# Fitting a minibinder to a greasy patch on a Rhodococcus regulator

A surface made of leucines, valines and phenylalanines poses an awkward chemical problem. It offers plenty to bury, but few charges or hydrogen bonds to hold a partner in one orientation. Such is the site here, on a putative HTH-type transcriptional regulator from Rhodococcus, where largely hydrophobic helices sit beside loops with exposed backbone.

The target sequence: MSQKTPSPAGRPDDGRKRRWAQHNADRRAQVIDAALAVLDRNDDPGGPVTAQQIADEAGIHRTGIYRYFEDKTDLDVAIQREICDRLQADLSRAVVLEGQARTAVHRVVDTYVRWAVAHPSWTRFAERAVPGATENPMADVIGRIAELIEFAVDGFLALVGAELDPDDQRLTGPWVAGLISGCMASVRAWEGQGPNSVALDQVVAFLSDTVWIQILGLASSRGITMPETPLEALFTDPESTTSR

The starting binder: MEERILEMLPYADEKPRKQLKILFRKARRLKDNDDLSEEEIKKRKGLLFFSFIWLFILIFFFKQERERERERE

Backbone model:
């Protein structure tokens, strides 16, 4: 059952290049998975993670890591990117069009706080500045979300015929980036309080409330009253499907 | 403006794309509606606003998942 047939004739260089690229991608993922496991076992969530610790976890020789990563900087940025990808996957399950608007915000804050508690070393590692890096995966994600929301706010206001000072419109992005970064910093500071810290559910409620109040402030400055009606109501109204 | 927003539709599943078109229609009708009180207009505008922003965020996360899946294949 285990005997492989020879590959059919074809473009040998293309097929060999594809297999080599897949092999490299698998090895990079193996090393990154090992790094995340090492981070999760770290009793001190600010502590260093060495190439030797990663190699030991992955079951490979330390020098084998640098077959697949140019240097420690490349490795650290790749780890940060994977952490960001996993956080985004968890958050994607929280971003759904259901419930009241405040509840939707609470769900996202709750998801982030619980993720950070489950992986305090991942969170700390993703927030670090990597010496010599030209990329910052967490800052990049936050910036893209901020730009997206600014674009969406501007688009909505145009759709409803609202006119805003262009300078006010350009402040939405920086405001969003500050809101996200501030919330993350609050979670980090709360975790730093140690075993006498406030309970998780209380922190989630508090941060969710303050984020919601800030969103209310921005919305009010744009002449918008935030809704109490569940979000899905927009899509179940008979007028949503027919025009009279 | 709607054209810039629609540039995101080629990457979205059928459901988010249909929802976005419903929001366009409802937003245009709100702009032109003379029968509603100012309070009712504010309430409907708020619901549309948040739903619109939230749908964009949802589409963003969907696009990111598709990119991650392609890199793994």
């Amino acid at each position: 059952m285990s005997q492989k047939t020879p590959s059919p004739a074809g473009r040998p260089d293309d097929g060999r290049k594809r297999r080599w690229a897949q092999h490299n991608a698998d090895r990079r993922a193996q090393v990154i998975d090992a790094a995340l496991a090492v981070l999760d076992r770290n009793d001190d969530p600010g502590g260093p993670v060495t190439a030797q610790q990663i190699a030991d976890e992955a079951g490979i020789h330390r020098t084998g890591i640098y077959r697949y990563f140019e240097d420690k900087t490349d490795l650290d940025v790749a780890i940060q990117r994977e952490i960001c990808d996993r956080l985004q996957a968890d958050l994607s399950r929280a971003v759904v069009l259901e419930g009241q608007a405040r509840t939707a915000v609470h769900r996202v804050v709750d998801t982030y706080v619980r993720w950070a508690v489950a992986h305090p070393s991942w969170t700390r590692f993703a927030e670090r500045a990597v010496p010599g890096a030209t990329e910052n995966p967490m800052a990049d994600v936050i910036g893209r979300i901020a730009e997206l929301i600014e674009f969406a706010v501007d688009g909505f206001l145009a759709l409803v015929g609202a006119e805003l000072d262009p300078d006010d419109q350009r402040l939405t992005g920086p405001w969003v980036a500050g809101l996200i970064s501030g919330c993350m910093a609050s979670v980090r500071a709360w975790e730093g309080q140690g075993p006498n810290s406030v309970a998780l559910d209380q922190v989630v409620a508090f941060l969710s409330d303050t984020v919601w109040i800030q969103i209310l402030g921005l919305a009010s400055s744009r002449g918008i009253t935030m809704p109490e009606t569940p979000l899905e109501a927009l899509f179940t109204d008979p007028e949503s499907t027919t025009s009279r | 403006m709607e054209e810039r927003i629609l540039e995101m539709l080629p990457y979205a599943d059928e459901k988010p794309r249909k929802q976005l078109k419903i929001l366009f229609r409802k937003a245009r009708r709100l702009k032109d509606n003379d029968d509603l009180s100012e309070e009712e207009i504010k309430k409907r505008k708020g619901l549309l606003f948040f739903s619109f922003i939230w749908l964009f965020i949802l589409i963003f996360f969907f696009k990111q998942e598709r990119e991650r899946e392609r890199e793994r294949e």

The binder has 73 residues in three helices. The third lays a run of hydrophobic side chains across the site, while the first two touch its margins. Each variant makes replacements in the best binder so far, called the reference. Nothing here is measured: every structure and outcome is a computed prediction.

## 1. Lys31→Arg and Phe50→Met

The variant with Lys31→Arg and Phe50→Met is predicted to perform on par with the reference. The binder's Phe50 sits in a hydrophobic pocket. Methionine still reaches the target's Ala101, Met226 and Pro227 there, but gives up Ala104, Val105 and Leu231. Arg31, on the second helix, keeps the target's Val160 and loses Gly161. The pocket seems to tolerate a slimmer nonpolar occupant.

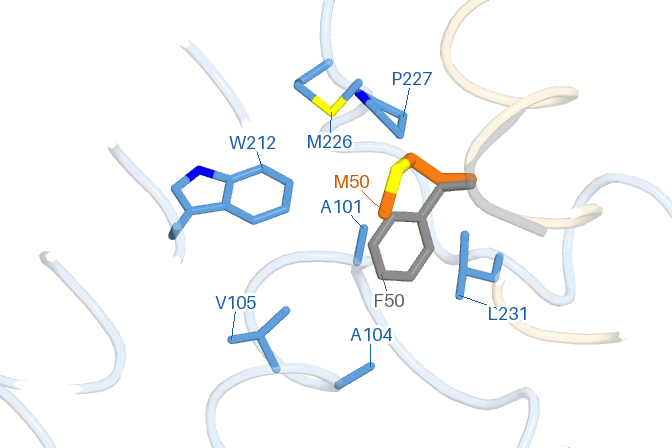
Phe50→Met near the target's Ala101, Met226 and Pro227, with the old side chain gray, the new one orange and target residues blue. These views use one predicted model apiece and draw its polar contacts as dashes; the text counts only contacts that most of the models share.

## 2. Arg25→Gly, Phe50→Met, Leu58→Tyr and Glu73→His

With Arg25→Gly, Phe50→Met, Leu58→Tyr and Glu73→His, we'd expect weaker binding than the reference's. Met50 sits as it did in variant 1, which points toward the other replacements. Gly25 loses arginine's hydrogen bond to the target's Ser240 backbone, and glycine may also destabilize the second helix. Tyr58 keeps leucine's contact with the target's Val95, and the terminal His73 finds no lasting partner.

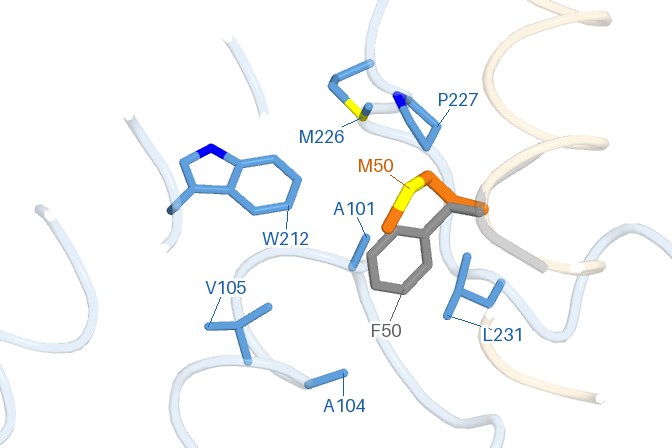
Phe50→Met among the target's Ala101, Ala104, Val105 and Leu231.

## 3. Lys45→Ile and Phe49→Leu

The binder takes on Lys45→Ile and Phe49→Leu, and its predicted grip stays about as it was. Both positions lie on the third helix, facing the target's Phe156. Isoleucine takes over that contact from lysine, so the charge appears dispensable. Leu49 holds the target's Val153 and Phe156 but falls short of Ile224.

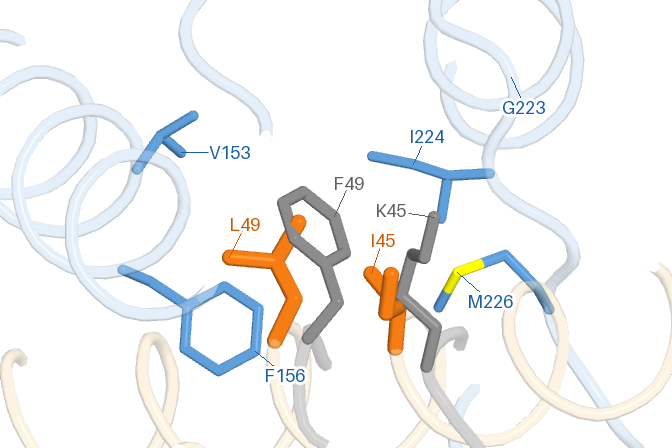
Phe49→Leu and Lys45→Ile beside the target's Val153, Phe156 and Ile224.

## 4. Phe24→Leu, Arg25→Gln, Leu47→Ile and Leu48→Phe

The computed effect of Phe24→Leu, Arg25→Gln, Leu47→Ile and Leu48→Phe is strongly unfavorable. Ile47 retains the target's Pro227 and Leu234 but loses Thr229 and Leu231, and Gln25 drops the bond to the target's Ser240. Leu24 and Phe48 keep their predecessors' partners. Branching at 47 or extra bulk at 48 may spoil the fit near the target's Leu234, though neither is tested alone.

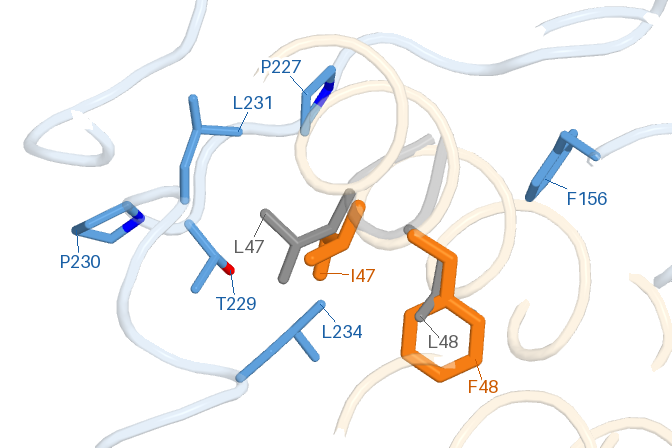
Leu47→Ile and Leu48→Phe near the target's Phe156, Pro227 and Leu234.

## 5. Trp54→Leu and Gln64→Leu

Predicted binding with Trp54→Leu and Gln64→Leu worsens. The binder's Trp54 spans the target's Val95, Leu97, Ala104 and Val108, and hydrogen-bonds to the Val96 backbone. Leucine has no side-chain donor and reaches only Val95. Leu64 settles against the target's polar Gln88, which glutamine only grazed. The lost tryptophan contacts are conspicuous, but either replacement could be responsible.

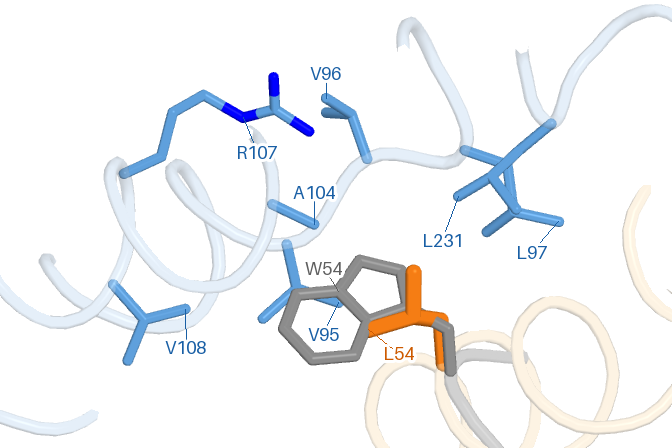
Trp54→Leu beside the target's Val95, Val96, Leu97 and Val108.

## 6. Lys26→Leu and Lys45→Phe

Against the target, the Lys26→Leu and Lys45→Phe variant is modelled as level with the reference. Leu26 gives up lysine's salt bridge to the target's Asp237, its hydrogen bond to Ser240 and its contact with Leu234, and simply rests against Ser240. Phe45 extends from the target's Phe156 to Val160 and Ile224. Gain and loss may cancel, or both may be minor.

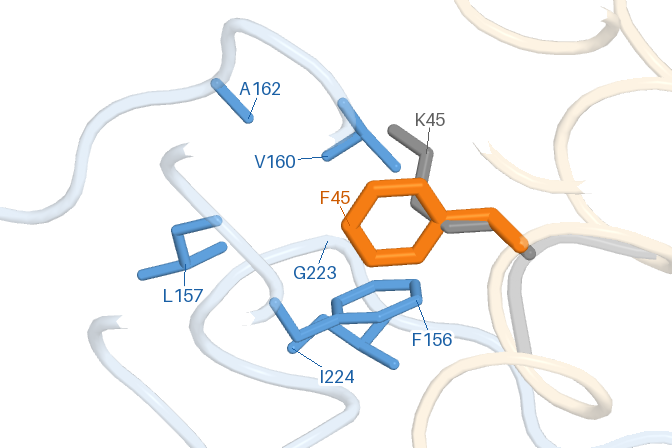
Lys45→Phe near the target's Phe156, Val160 and Ile224.

## 7. Ser51→Leu and Ile57→Trp

For Ser51→Leu with Ile57→Trp, we'd expect far weaker binding. No reliable bound arrangement emerges, so there are no new contacts to read. In the reference, Ser51 lies close to the target's Leu97, Leu231 and Leu234, while Ile57 fits against its Val95 and Ile149. Both replacements add bulk to the binding face, making crowding a plausible cause.

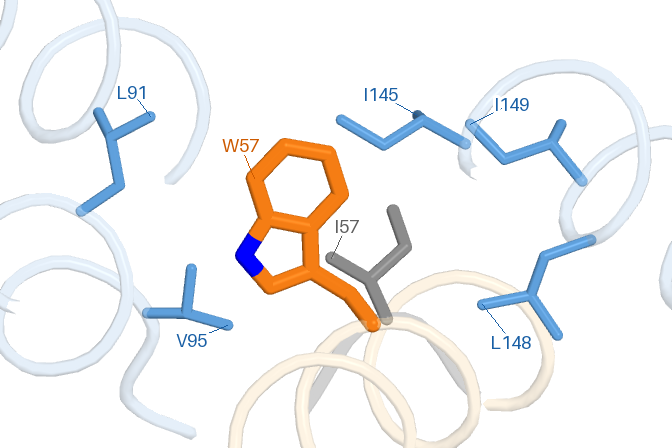
Ile57→Trp with the target's Val95, Ile145 and Ile149.

## 8. Arg25→Gln and Phe52→Met

Arg25→Gln and Phe52→Met leave the binder's computed hold essentially unchanged. Met52 keeps the target's Phe156 and Leu159 while letting go of Ala152 and Gly155, so a flexible hydrophobe seems adequate. Gln25 again lacks the bond to the target's Ser240, which suggests that losing it does not alone explain variants 2 and 4.

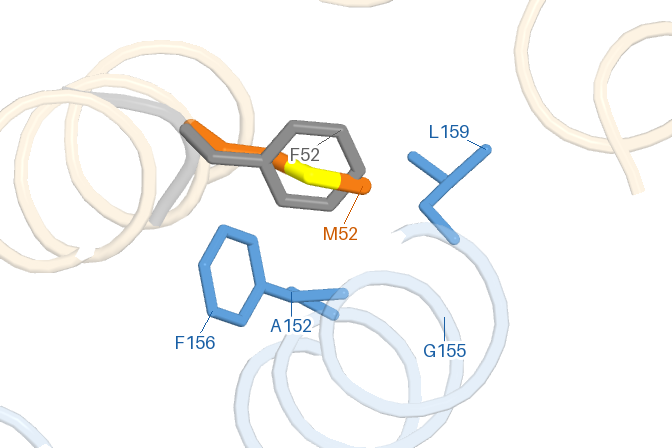
Phe52→Met along the target's Ala152, Gly155, Phe156 and Leu159.

## 9. Phe24→His and Leu48→Met

The predicted effect of Phe24→His and Leu48→Met is neutral. Histidine preserves the contact with the target's Leu159, and methionine still bridges its Phe156 and Leu234, perhaps adapting more readily than a rigid ring. Elsewhere, the binder's Arg4 gains a salt bridge to the target's Asp154, with no evident net benefit.

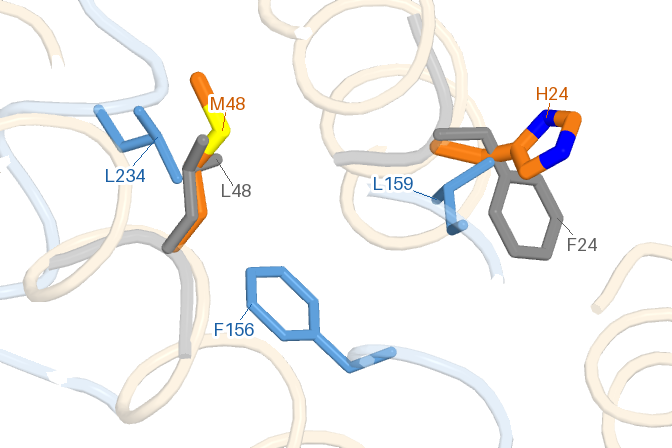
Leu48→Met and Phe24→His near the target's Phe156, Leu159 and Leu234.

## 10. Arg4→Ile, Lys45→Phe, Phe50→Val and Trp54→Val

With Arg4→Ile, Lys45→Phe, Phe50→Val and Trp54→Val, predicted binding holds. Val54 touches only the target's Leu97 and makes no bond to Val96, while Val50 loses the target's Ala104 and Val105. Ile4 stays on the target's Phe151. Phe45 again spreads to the target's Val160 and Ile224, which may compensate. Tryptophan at 54 is apparently not indispensable, which complicates the obvious reading of variant 5.

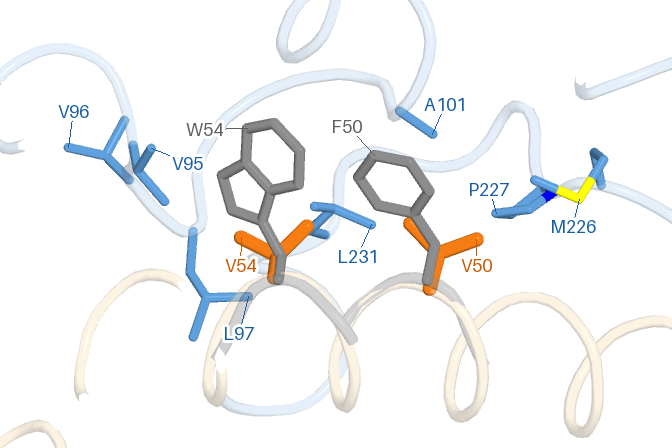
Phe50→Val and Trp54→Val near the target's Leu97, Ala101 and Met226.

## 11. Met1→Val, Gly46→Leu, Arg68→His and Glu73→His

The variant carrying Met1→Val, Gly46→Leu, Arg68→His and Glu73→His is predicted to perform far worse than the reference. It cannot be placed on the target with any certainty. Gly46 normally skims the target's loop at Ile224, Thr225 and Pro227, where leucine may not fit. The replacements also remove Arg68, salt-bridged to the target's Asp85, and Met1, which meets its Ala158, so the cause remains open.

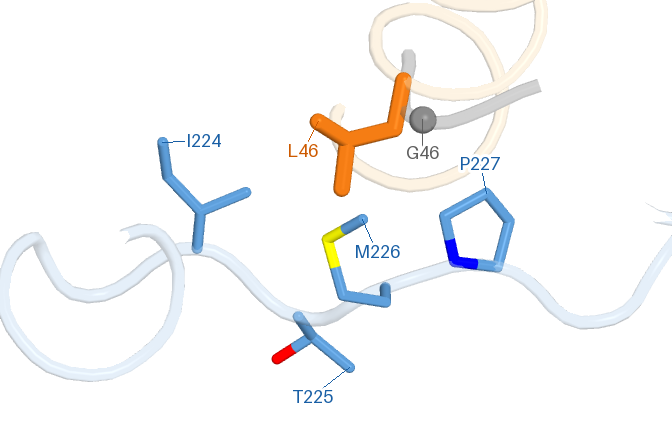
Gly46→Leu beside the target's Ile224, Thr225, Met226 and Pro227.

## 12. Phe49→Leu and Gln64→Lys

For Phe49→Leu with Gln64→Lys, we'd expect stronger binding, and this variant becomes the reference. Leu49 again keeps the target's Val153 and Phe156 without Ile224. Lys64 only brushes the target's Asp85, though their opposite charges could help. The binder's Lys42 and Lys43 also engage the target's loop, including a backbone hydrogen bond from Lys42 to Thr225. Leu49 appeared in the neutral variant 3, so Lys64 or the combination may matter.

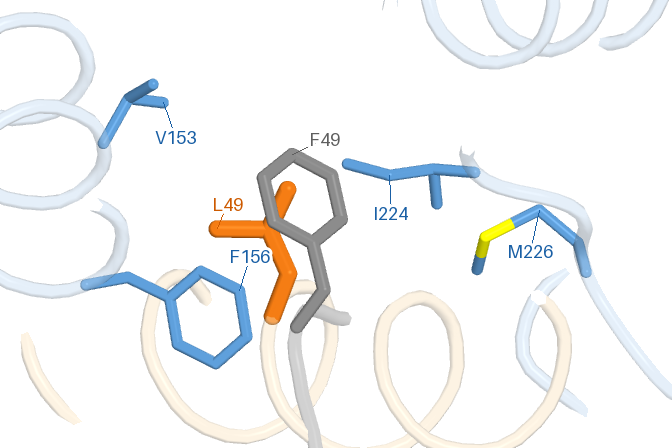
Phe49→Leu near the target's Val153, Phe156 and Ile224.

## 13. Leu55→Tyr and Phe56→Ile

The binder is altered by Leu55→Tyr and Phe56→Ile, and its modelled grip loosens sharply. Tyr55 still meets the target's Leu97, and Ile56 keeps the target's Phe151 and Ala152 while adding Leu148. These contacts don't explain the drop. A flat ring at 56 may suit that helix surface better, or tyrosine may be too bulky at 55.

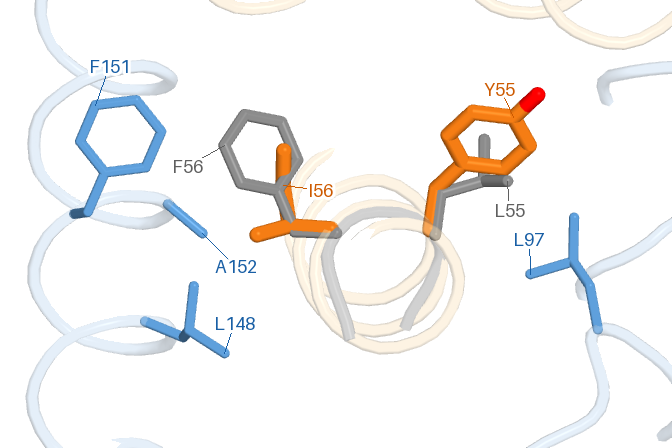
Phe56→Ile and Leu55→Tyr with the target's Leu97, Leu148, Phe151 and Ala152.

## 14. Ile5→Lys, Leu47→Phe, Phe50→Asn and Phe56→Leu

Ile5→Lys, Leu47→Phe, Phe50→Asn and Phe56→Leu have a strongly unfavorable computed effect. Asn50 brings a polar amide to the pocket at the target's Ala101 and Met226, probably a cost that methionine and valine avoid. Leu56 has the same partners as Ile56, and again the ring is gone. Phe47 trades the target's Leu231 for Pro227 and Ala233, while position 5 stays out of steady contact.

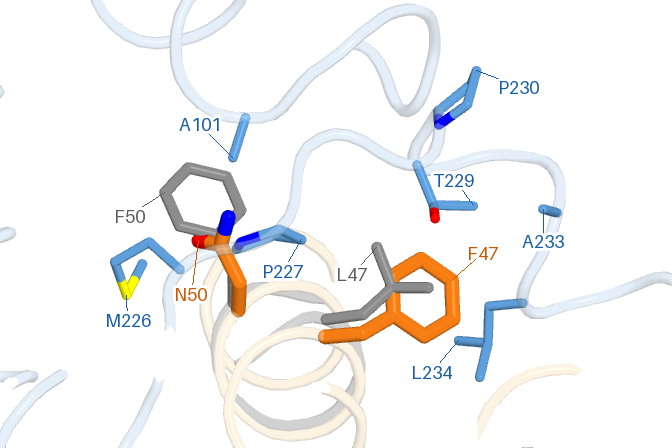
Leu47→Phe and Phe50→Asn near the target's Ala101, Met226, Pro227 and Leu234.

## 15. Lys26→Leu, Lys31→Arg, Leu47→His and Leu49→Tyr

Predicted binding with Lys26→Leu, Lys31→Arg, Leu47→His and Leu49→Tyr improves, and all four join the reference alongside Lys64. His47 lies against the target's Pro227, Thr229 and Leu234 and hydrogen-bonds to the Pro230 backbone. Tyr49 regains the target's Ile224. Leu26 keeps the target's Leu234 without the Asp237 salt bridge, and Arg31 keeps lysine's partners. These last two appeared in neutral variants, making His47 and Tyr49 the likelier contributors.

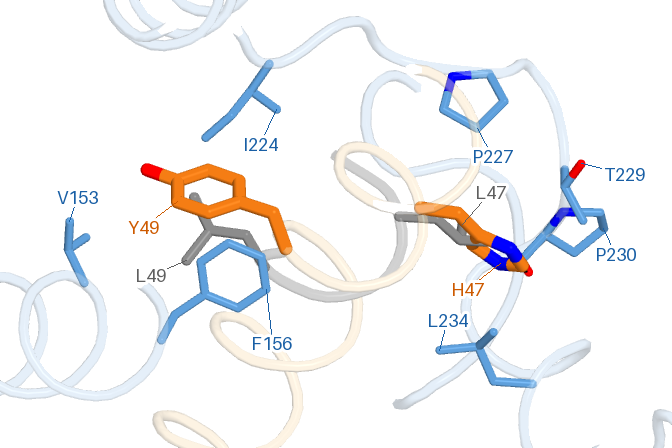
Leu47→His and Leu49→Tyr near the target's Phe156, Ile224, Pro227 and Pro230.

## 16. Ile5→Met, His47→Phe, Phe61→Pro and Glu69→Arg

The Ile5→Met, His47→Phe, Phe61→Pro and Glu69→Arg variant is predicted to fare worse than the reference. Phe47 covers the same residues as histidine but cannot bond to the target's Pro230. Pro61 abandons the target's Gln88, Arg144, Ile145 and Leu148 for Ser92, and may kink the third helix. Met5 gains the target's Phe151 and Gly155, while Arg69 has no partner.

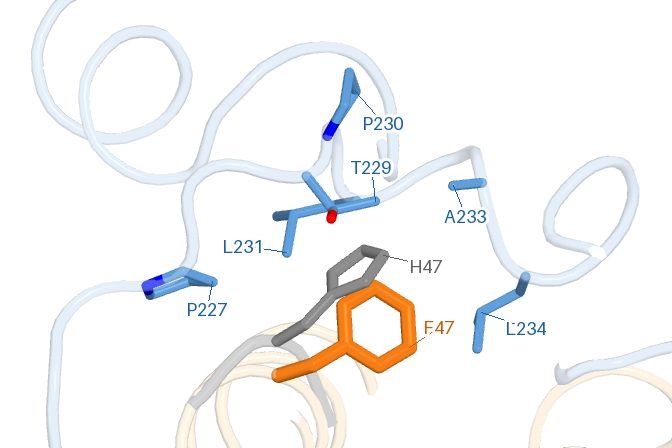
His47→Phe beside the target's Pro227, Thr229, Pro230 and Leu234.

## 17. Gln19→Lys and Lys64→Val

With Gln19→Lys and Lys64→Val, we'd expect binding to weaken. Lys19 keeps the target's Phe235 and adds Leu97, bringing a charge near nonpolar surface. Val64 just grazes the target's Gln88 and Arg144, whereas Lys64 has no persistent contact in this reference. The contacts explain little, though this echoes variant 5, which also puts a hydrophobe at 64.

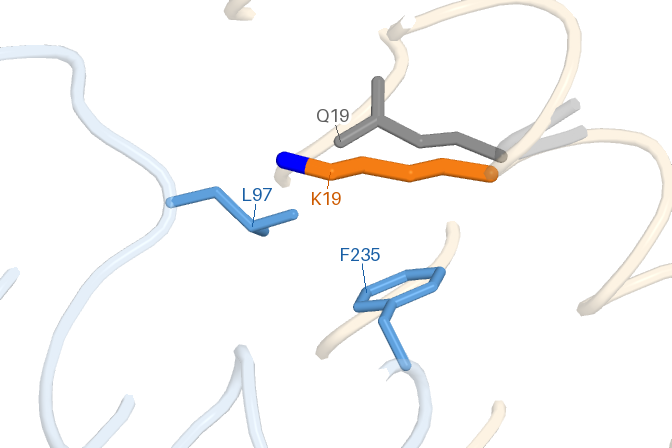
Gln19→Lys near the target's Leu97 and Phe235.

## 18. Ser51→Asn, Phe60→Tyr, Phe61→His and Phe62→Tyr

Ser51→Asn, Phe60→Tyr, Phe61→His and Phe62→Tyr greatly loosen the binder's predicted hold. Asn51 keeps serine's hydrogen bond to the target's Leu231 backbone but presses against Leu231, Leu234 and Phe235. Tyr60 gains a hydrogen bond to the target's Gln88. His61, however, leaves the target's Arg144, Ile145 and Leu148, shifting toward Ser92 and Val95, where Phe62 used to sit. Tyr62 disengages altogether. Added polarity probably disrupts this hydrophobic cluster.

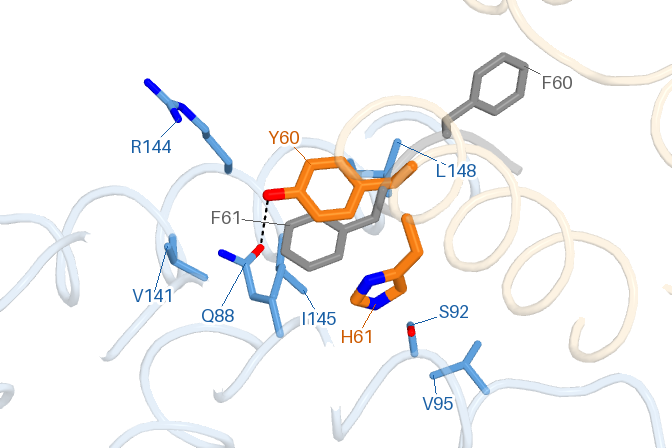
Phe61→His and Phe60→Tyr near the target's Gln88, Val95, Ile145 and Leu148.

## What the target wants

The best design overall is variant 15, with a confidently modelled interface and better predicted binding than the start. It carries Lys26→Leu, Lys31→Arg, Leu47→His, Phe49→Tyr and Gln64→Lys.

Its sequence: MEERILEMLPYADEKPRKQLKILFRLARRLRDNDDLSEEEIKKRKGHLYFSFIWLFILIFFFKKERERERERE

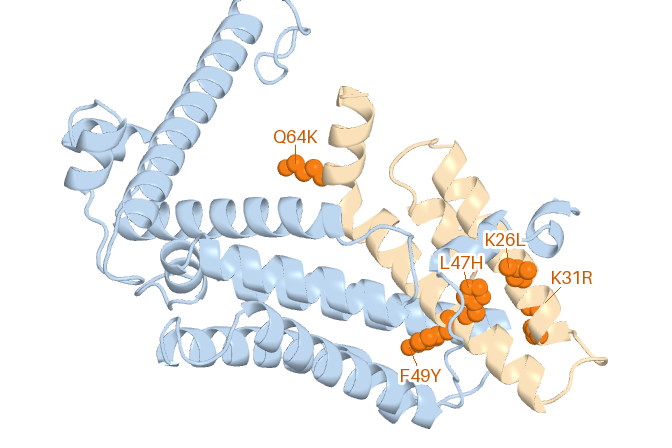
The final complex, with the target pale blue, the binder pale orange and side chains that differ from the start as orange spheres.

No replacement is tested alone, so the preferences are inferred. The predictions favor a hydrophobic third helix, with Phe56 against the target's Phe151 and Ala152, Ile57 against its Ile145 and Ile149, and Phe60, Phe61 and Phe62 covering the surface from its Val95 to Leu148. Binder positions 48, 50, 52 and 54 suit nonpolar side chains, with some latitude: methionine is tolerated at the first three, and valine at 50 and 54 in one combination.

Along the target's loop, the predictions favor His47, which both covers surface and bonds to backbone, and Tyr49, which reaches the target's Ile224. They also favor keeping Gly46 and Ser51 small, and lysine at 64. The second helix's polar links from positions 25 and 26 appear expendable.

The changes to avoid, on these predictions, are extra bulk at 46, 51 or 57, a polar amide at 50, loss of the ring at 56, proline or histidine at 61, and aliphatic side chains at 64.